Mutating an antibody Fv against a Weissella viridescens glutaredoxin family protein

The starting design is an antibody Fv that sits mainly against a helical face of its target, a glutaredoxin family protein from Weissella viridescens. All structures and outcomes are computed predictions, with no experimental confirmation.

Target: MEVTVYSKNNCGKCSFVKNNLKQFGVDFKEINVDEDDKERAKLNAKGISSMPYVEYEGGSFTGVDIIGLKAIKELANDL

Starting design: VH: QVQLQQSGTELKKPGASVKISCKATGYTDTDLFIEWIKQRPGHGLEWIGEILLEDNLANYNENFKGKATFTANTSSNTVYMQLSSLTSEDSAVYYCARYNDEGIFDYWGQGTLVTVSA VL: DIVMTQSQKFMSTSVGDRVSVTCKASQNVKGNVAWYQEKPGQSPKTLIYSGSNRFSGVPDRFTGSASGTDFTLTITNVQSEDLAEYFCQQQRSGPLTFGGGTKLEIK

Modelled complex:
Amino acid sequence: MEVTVYSKNNCGKCSFVKNNLKQFGVDFKEINVDEDDKERAKLNAKGISSMPYVEYEGGSFTGVDIIGLKAIKELANDL
Amino acid sequence: QVQLQQSGTELKKPGASVKISCKATGYTDTDLFIEWIKQRPGHGLEWIGEILLEDNLANYNENFKGKATFTANTSSNTVYMQLSSLTSEDSAVYYCARYNDEGIFDYWGQGTLVTVSA
Amino acid sequence: DIVMTQSQKFMSTSVGDRVSVTCKASQNVKGNVAWYQEKPGQSPKTLIYSGSNRFSGVPDRFTGSASGTDFTLTITNVQSEDLAEYFCQQQRSGPLTFGGGTKLEIK
């Protein structure tokens, strides 16, 4: 399962989400949009300007999304 | 202005448990991330974990899984940490602190001293 | 886990001096380091976040800086009220680990 977390600097919600995924034992790729102008522009073109932004095989969400986080946990347990 | 009020000093025997409270007052935002920190003399500060009060969702330092358990009462804006199977290694001051949206521990509780002795 | 090492446990200085407290991360934390001050009998308080940003109300004589995995809290024009223990913390990856602390004594 591939999970990507888009984050920014000075972001408490990003920290919490990353810690939660780590606690589930979920490996994830992190992209900090403050360090990657191409990725920021890509997300802006999709209308995504809030961080964290999380993509996984079952969908995507922004912020601390409890339903999305639980979905990722369940998918990781099924594998 | 946020204030974090912790419960008072605890004196416990080995093998007991303890429950420490941290009540948030005066806050103006809806996301309340409460972090728990242990301070033993000579061991500095240890991050125990964190809880999002509204959703009762927690992250634990692996070293404290089975030792620490967080719960929340959203109606009273209170978070609790229970420490189980106490040993002398659990004697410490325990702090709660708010972790804000900017990744800053901007408010700290006054600390709760827990002493475990035979 | 990311280990944060403060190799100097004690430092002594005088009012008006410049002092630097150092902290080393065991791996790249992308500058995501905070510094805390704990005065005797008081709770810790945040001085610096994200490596170099001063928290609200912190005097500008407190400066955070980074070089690779080496982080420094510099205090210029040291004041008697700066008597405290200073801790670094990484916030890159949970567990959010702290350094062992550096006690600053004022002569």

H: and L: mark the binder's heavy and light chains, and residues without a prefix belong to the target. Numbering is sequential along each chain.

CDR-H1 and CDR-H2 gather around Phe16, with CDR-H2 also hydrogen bonding to Asn19, Asn20 and Gln23. CDR-H3 meets Gly12 and Ser15, while CDR-L3 reaches Asn19, Lys22 and Glu30.

1. H:E50R replaces a CDR-H2 glutamate that lies against Phe16 and hydrogen bonds to Asn19, and H:Y99F replaces a CDR-H3 tyrosine bonded to Ser15. Given these mutations, the variant is expected to fall far short of the starting design in binding. It cannot be placed reliably on the target. A longer, oppositely charged side chain may fit poorly beside Phe16, though neither mutation is tested alone.

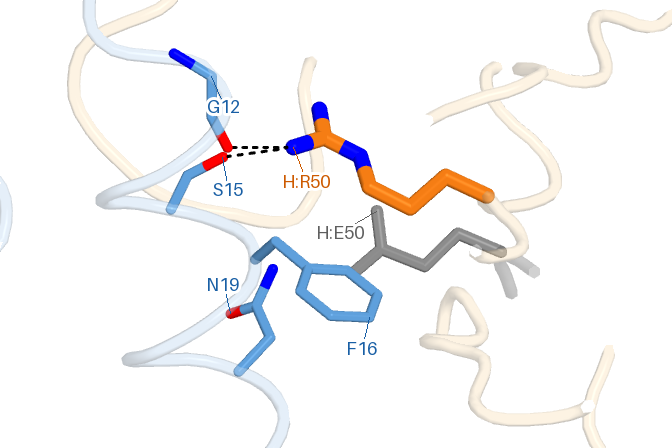
H:E50R is shown with Gly12, Ser15, Phe16 and Asn19, with the old side chain gray, the new one orange and target residues blue. Here and below, any dashes link polar atoms that lie close in one sampled model; some don't hold up in repeat predictions, and the text doesn't count them.

2. H:Y99F, at the Ser15 contact, is now paired with H:N100Q, whose asparagine grazes Gly12. Predicted binding suffers relative to the starting design. H:Phe99 rests against Gly12 and Ser15 without a hydrogen bond, and H:Gln100 remains marginal. Losing the hydroxyl while keeping the ring beside polar Ser15 may contribute, but contacts also shift elsewhere.

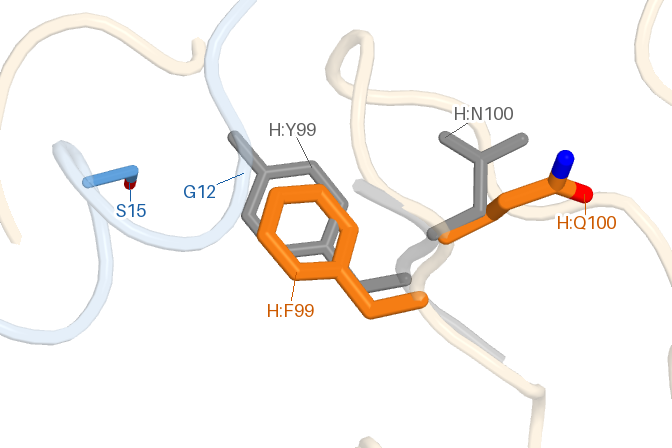
H:Y99F and H:N100Q are shown with Gly12 and Ser15.

3. H:N59M changes a CDR-H2 asparagine that hydrogen bonds to Asn20 and the backbone of Phe16 and Asn20. L:G94W changes a CDR-L3 glycine whose backbone bonds to Asn19 and Lys22. The variant's predicted affinity sinks far below that of the starting design. Its placement is uncertain, plausibly because methionine cannot reproduce the amide's bonds and tryptophan crowds a close approach.

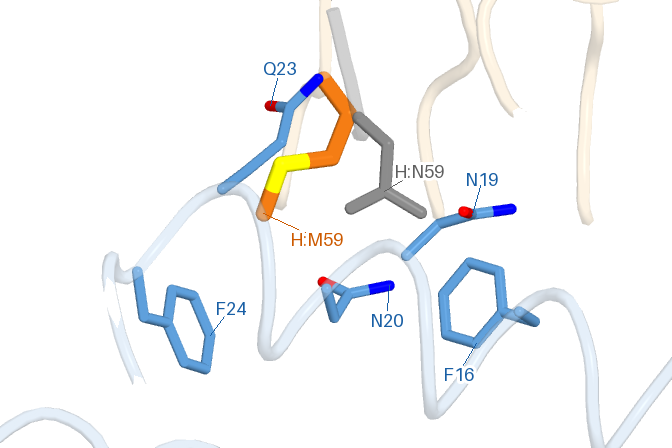
H:N59M is shown with Phe16, Asn19, Asn20, Gln23 and Phe24.

4. H:D101E lengthens a CDR-H3 residue bonded backbone to backbone with Gly12, and L:L96I alters a CDR-L3 leucine that brushes Ser15 and Asn19. The variant is expected to bind far less well than the starting design. No dependable arrangement emerges, so contacts cannot explain the cost of such conservative changes.

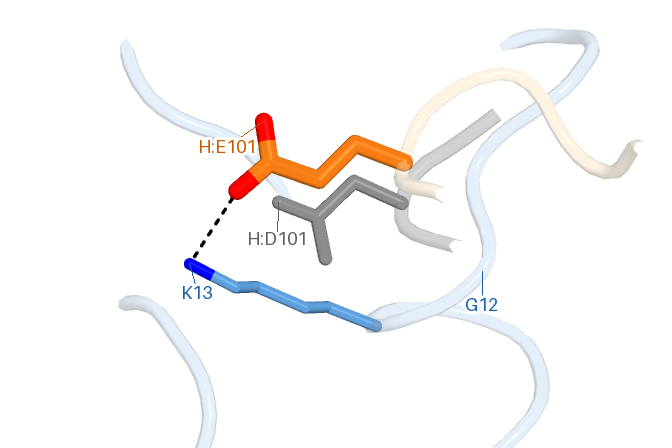
H:D101E is shown with Gly12 and Lys13.

5. H:Y99T removes the ring at Ser15, and L:L96E replaces the leucine near Ser15 and Asn19. Modelled binding improves on the starting design, making this variant the current lead. H:Thr99 has no consistent contact, while L:Glu96 hydrogen bonds to Asn19, which loses its bond to L:Gly94. A polar partner at L:96 probably suits this polar patch, and H:Tyr99 is dispensable in this pairing.

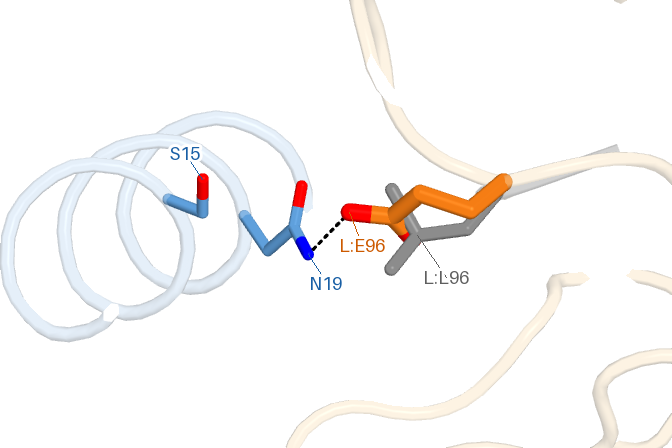
L:L96E is shown with Ser15 and Asn19.

6. H:D55Y replaces a CDR-H2 aspartate lying against Ile66, and H:G103L replaces a CDR-H3 glycine that just reaches Gly12. Computed affinity rises above that of the current lead, and both mutations carry forward. H:Tyr55 keeps the Ile66 contact, H:Leu103 covers Gly12 and Ser15, and L:Glu96 now bonds to Ser15. Either mutation could help: a ring suits hydrophobic Ile66 better than a charge does, and leucine can fill space beside a glycine.

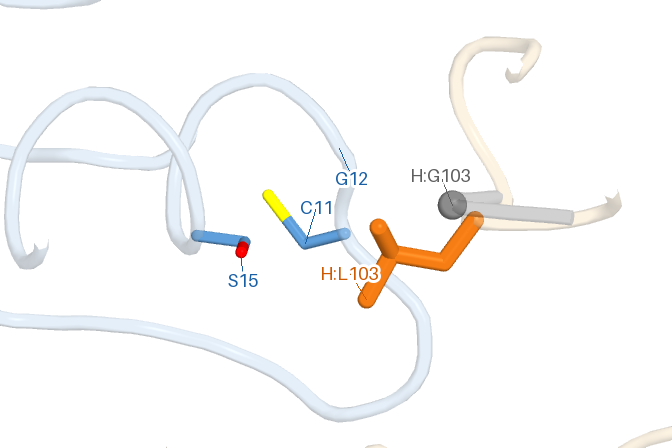
H:G103L is shown with Cys11, Gly12 and Ser15.

7. H:F33I changes a CDR-H1 ring touching Lys13 and Phe16, and L:E96Y changes the glutamate bonded to Ser15. Given this pair, the variant is expected to surpass the current lead in binding, and it takes over. H:Ile33 retains only Phe16, while L:Tyr96 hydrogen bonds to both Ser15 and Asn19. That bridging may underlie the gain, although salt bridges also rearrange, joining L:Lys30 to Glu35 and L:Arg92 to Glu30.

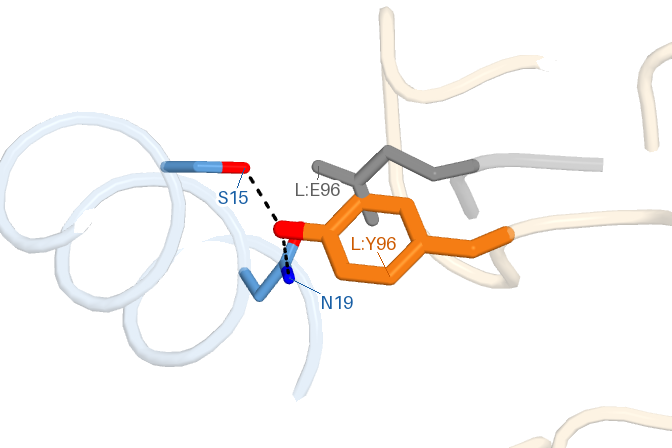
L:E96Y is shown with Ser15 and Asn19.

8. H:E102F alters a CDR-H3 residue skimming Asn10, Cys11 and Gly12, and L:P95S alters a CDR-L3 proline grazing Lys22. Predicted binding suffers, and the current lead stays. H:Phe102 remains peripheral and L:Ser95 makes no lasting contact. The light chain's salt bridges shift and Glu30 is released, perhaps because the proline helps shape CDR-L3.

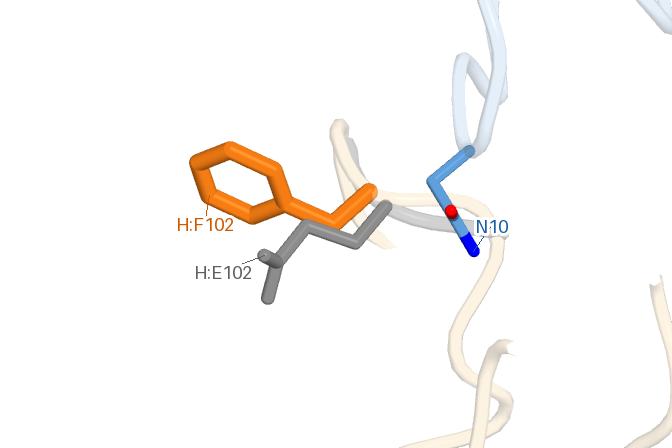
H:E102F is shown with Asn10.

9. H:L103N replaces the leucine over Gly12 and Ser15, and L:G94P replaces a glycine that in the current lead again bonds to Asn19 and Lys22. The variant's modelled affinity drops below the lead's. H:Asn103 keeps only Gly12, and L:Pro94 touches Asn19 without the backbone bonds. The salt bridges to Glu30 and Glu35 also disappear. Both reduced packing and proline's rigid backbone, which lacks an amide hydrogen, are plausible causes.

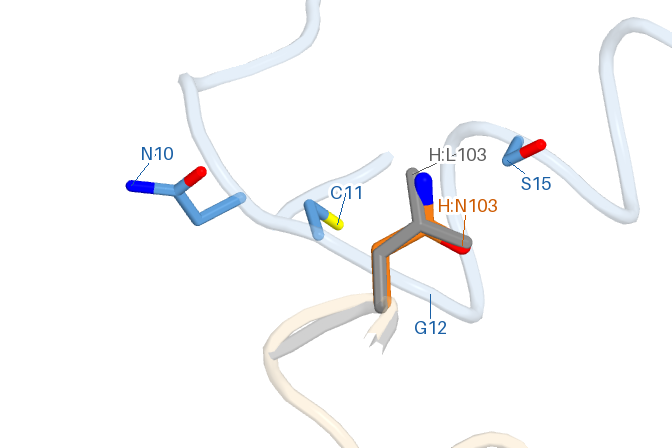
H:L103N is shown with Asn10, Cys11, Gly12 and Ser15.

10. H:D31E extends the CDR-H1 aspartate paired with Lys13, and H:N59D puts an acid in place of the amide bonded to Phe16 and Asn20. The variant is expected to fall far short of the current lead in binding. H:Glu31 preserves the salt bridge, but H:Asp59 engages only Asn19, which loses its bond to H:Glu50. The likely problem is that a carboxylate cannot donate hydrogen bonds to backbone carbonyls.

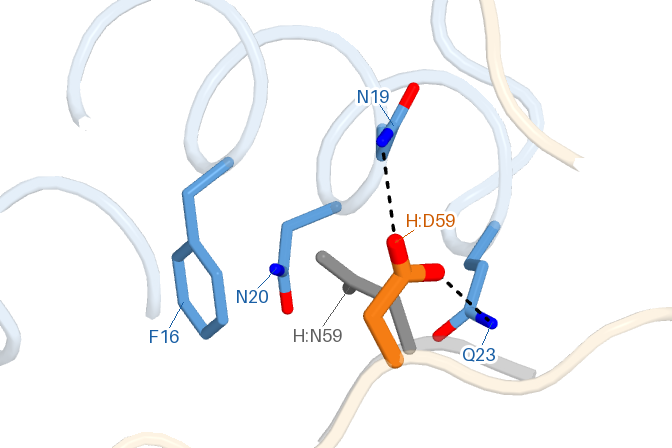
H:N59D is shown with Phe16, Asn19, Asn20 and Gln23.

11. H:T30E changes a CDR-H1 residue with no regular target contact, and H:L103H changes the leucine covering Gly12 and Ser15. Computed binding is essentially unaffected, and the current lead is retained. H:Glu30 stays uninvolved. H:His103 covers the same residues and hydrogen bonds to Ser15 as L:Tyr96 loses that bond, suggesting an even exchange.

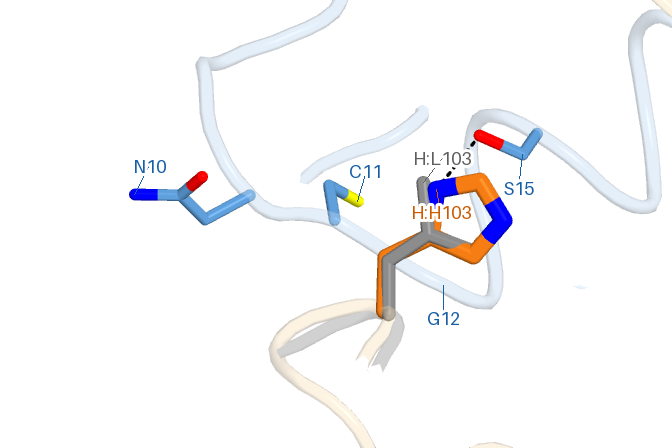
H:L103H is shown with Asn10, Cys11, Gly12 and Ser15.

12. L:K30N replaces the CDR-L1 lysine paired with Glu35, and L:G94A adds a methyl to the glycine bonded to Asn19 and Lys22. Predicted affinity sinks below that of the current lead. L:Asn30 hardly reaches Glu35, L:Ala94 bonds only to Lys22, and L:Tyr96 loses its Ser15 bond. The missing salt bridge, a displaced CDR-L3, or both could be responsible.

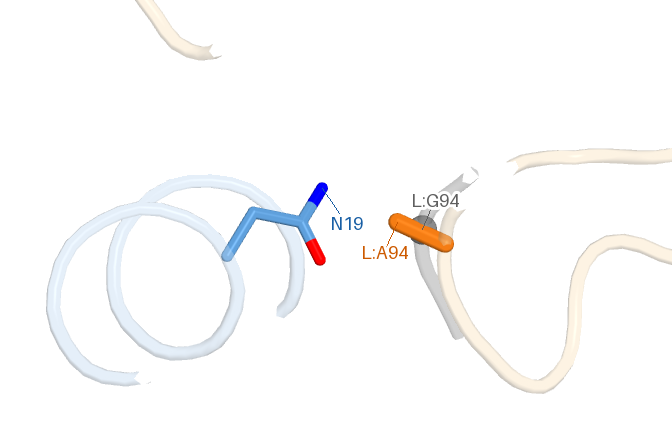
L:G94A is shown with Asn19.

13. H:A58Q enlarges a CDR-H2 residue whose backbone bonds to Gln23, and H:N59S shortens the asparagine at Phe16, Asn19 and Asn20. Given these mutations, binding is expected to be far weaker than the current lead's. H:Gln58 keeps the backbone bond, whereas H:Ser59 only brushes the helix. Serine appears too short to replace the amide.

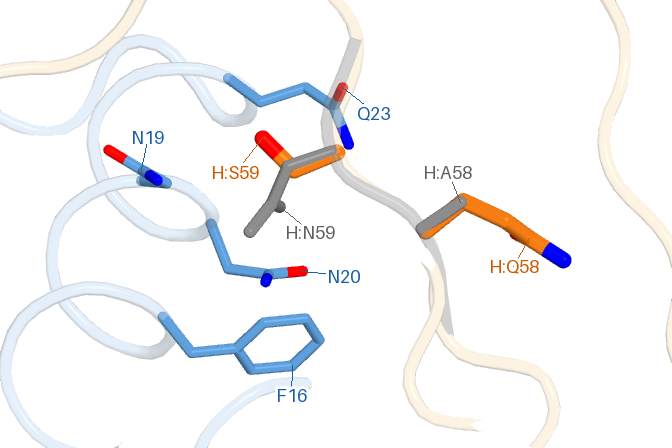
H:N59S and H:A58Q are shown with Phe16, Asn19, Asn20 and Gln23.

14. H:N59R replaces the same asparagine at Phe16 and Asn20, and L:S93T alters a CDR-L3 serine bonded to Lys22. Modelled binding suffers greatly against the current lead. The complex is too uncertain for contacts to be assigned. Arginine may be too large for the asparagine's site, although the threonine's share is unknown.

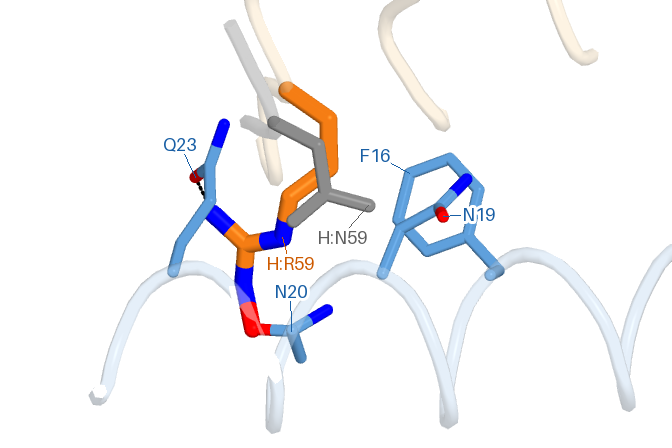
H:N59R is shown with Phe16, Asn19, Asn20 and Gln23.

15. L:R92H replaces a CDR-L3 arginine that pairs with Glu30 but lies near the like charge of Lys18, and L:G94P again replaces the glycine bonded to Asn19 and Lys22. Computed affinity falls below that of the current lead. L:His92 has no stable contact, and L:Pro94 merely rests against Asn19. Any relief of repulsion seems outweighed by losing the salt bridge and backbone bonds.

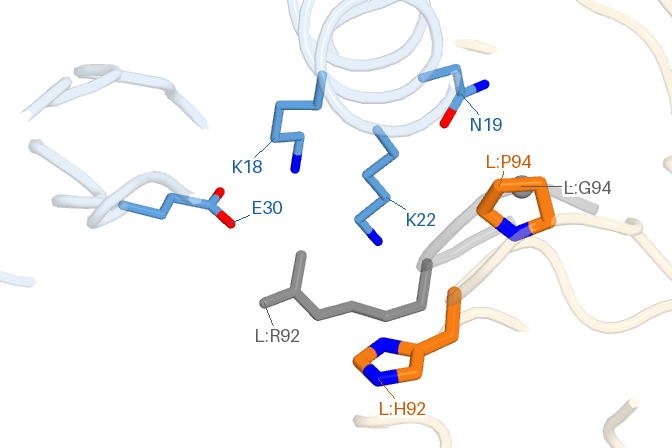
L:G94P and L:R92H are shown with Lys18, Asn19, Lys22 and Glu30.

The best design overall is variant 7, which is predicted to bind far better than the starting design. It carries H:F33I, H:D55Y, H:Y99T, H:G103L and L:L96Y.

Final design: VH: QVQLQQSGTELKKPGASVKISCKATGYTDTDLIIEWIKQRPGHGLEWIGEILLEYNLANYNENFKGKATFTANTSSNTVYMQLSSLTSEDSAVYYCARTNDELIFDYWGQGTLVTVSA VL: DIVMTQSQKFMSTSVGDRVSVTCKASQNVKGNVAWYQEKPGQSPKTLIYSGSNRFSGVPDRFTGSASGTDFTLTITNVQSEDLAEYFCQQQRSGPYTFGGGTKLEIK

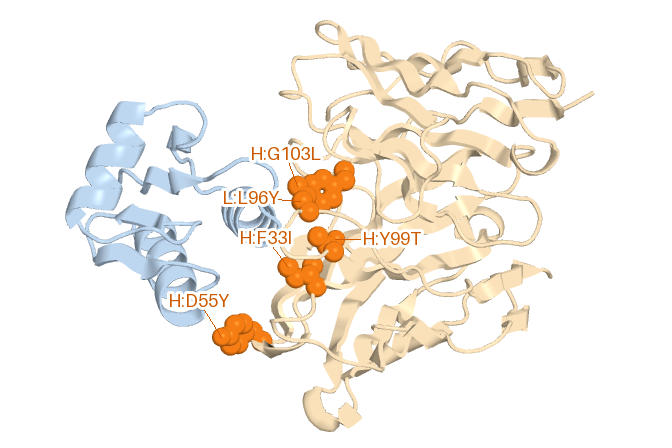
The final complex is shown with the target pale blue, the binder pale orange and side chains that differ from the start as orange spheres.

Because mutations come in pairs, preferences at single positions are inferences. The predictions most clearly favor asparagine at H:59, where its amide bonds to the helix at Phe16 and Asn20. Every variant with methionine, aspartate, serine or arginine there fares far worse. Around it, they favor H:Ile33, H:Leu52 and H:Leu57 as hydrophobic cover for Phe16, H:Glu50 bonded to Asn19, and tyrosine at H:55 against Ile66.

They also favor a side chain at H:103 that covers Gly12 and Ser15, such as leucine or histidine, and a hydrogen bonding residue at L:96, especially a tyrosine spanning Ser15 and Asn19. At the edges, H:Asp31, L:Lys30 and L:Arg92 supply charges complementary to Lys13, Glu35 and Glu30. The predictions disfavor variants that remove those light chain charges, reverse the charge at H:50, or replace L:Gly94 or L:Pro95 where CDR-L3 runs close to the helix.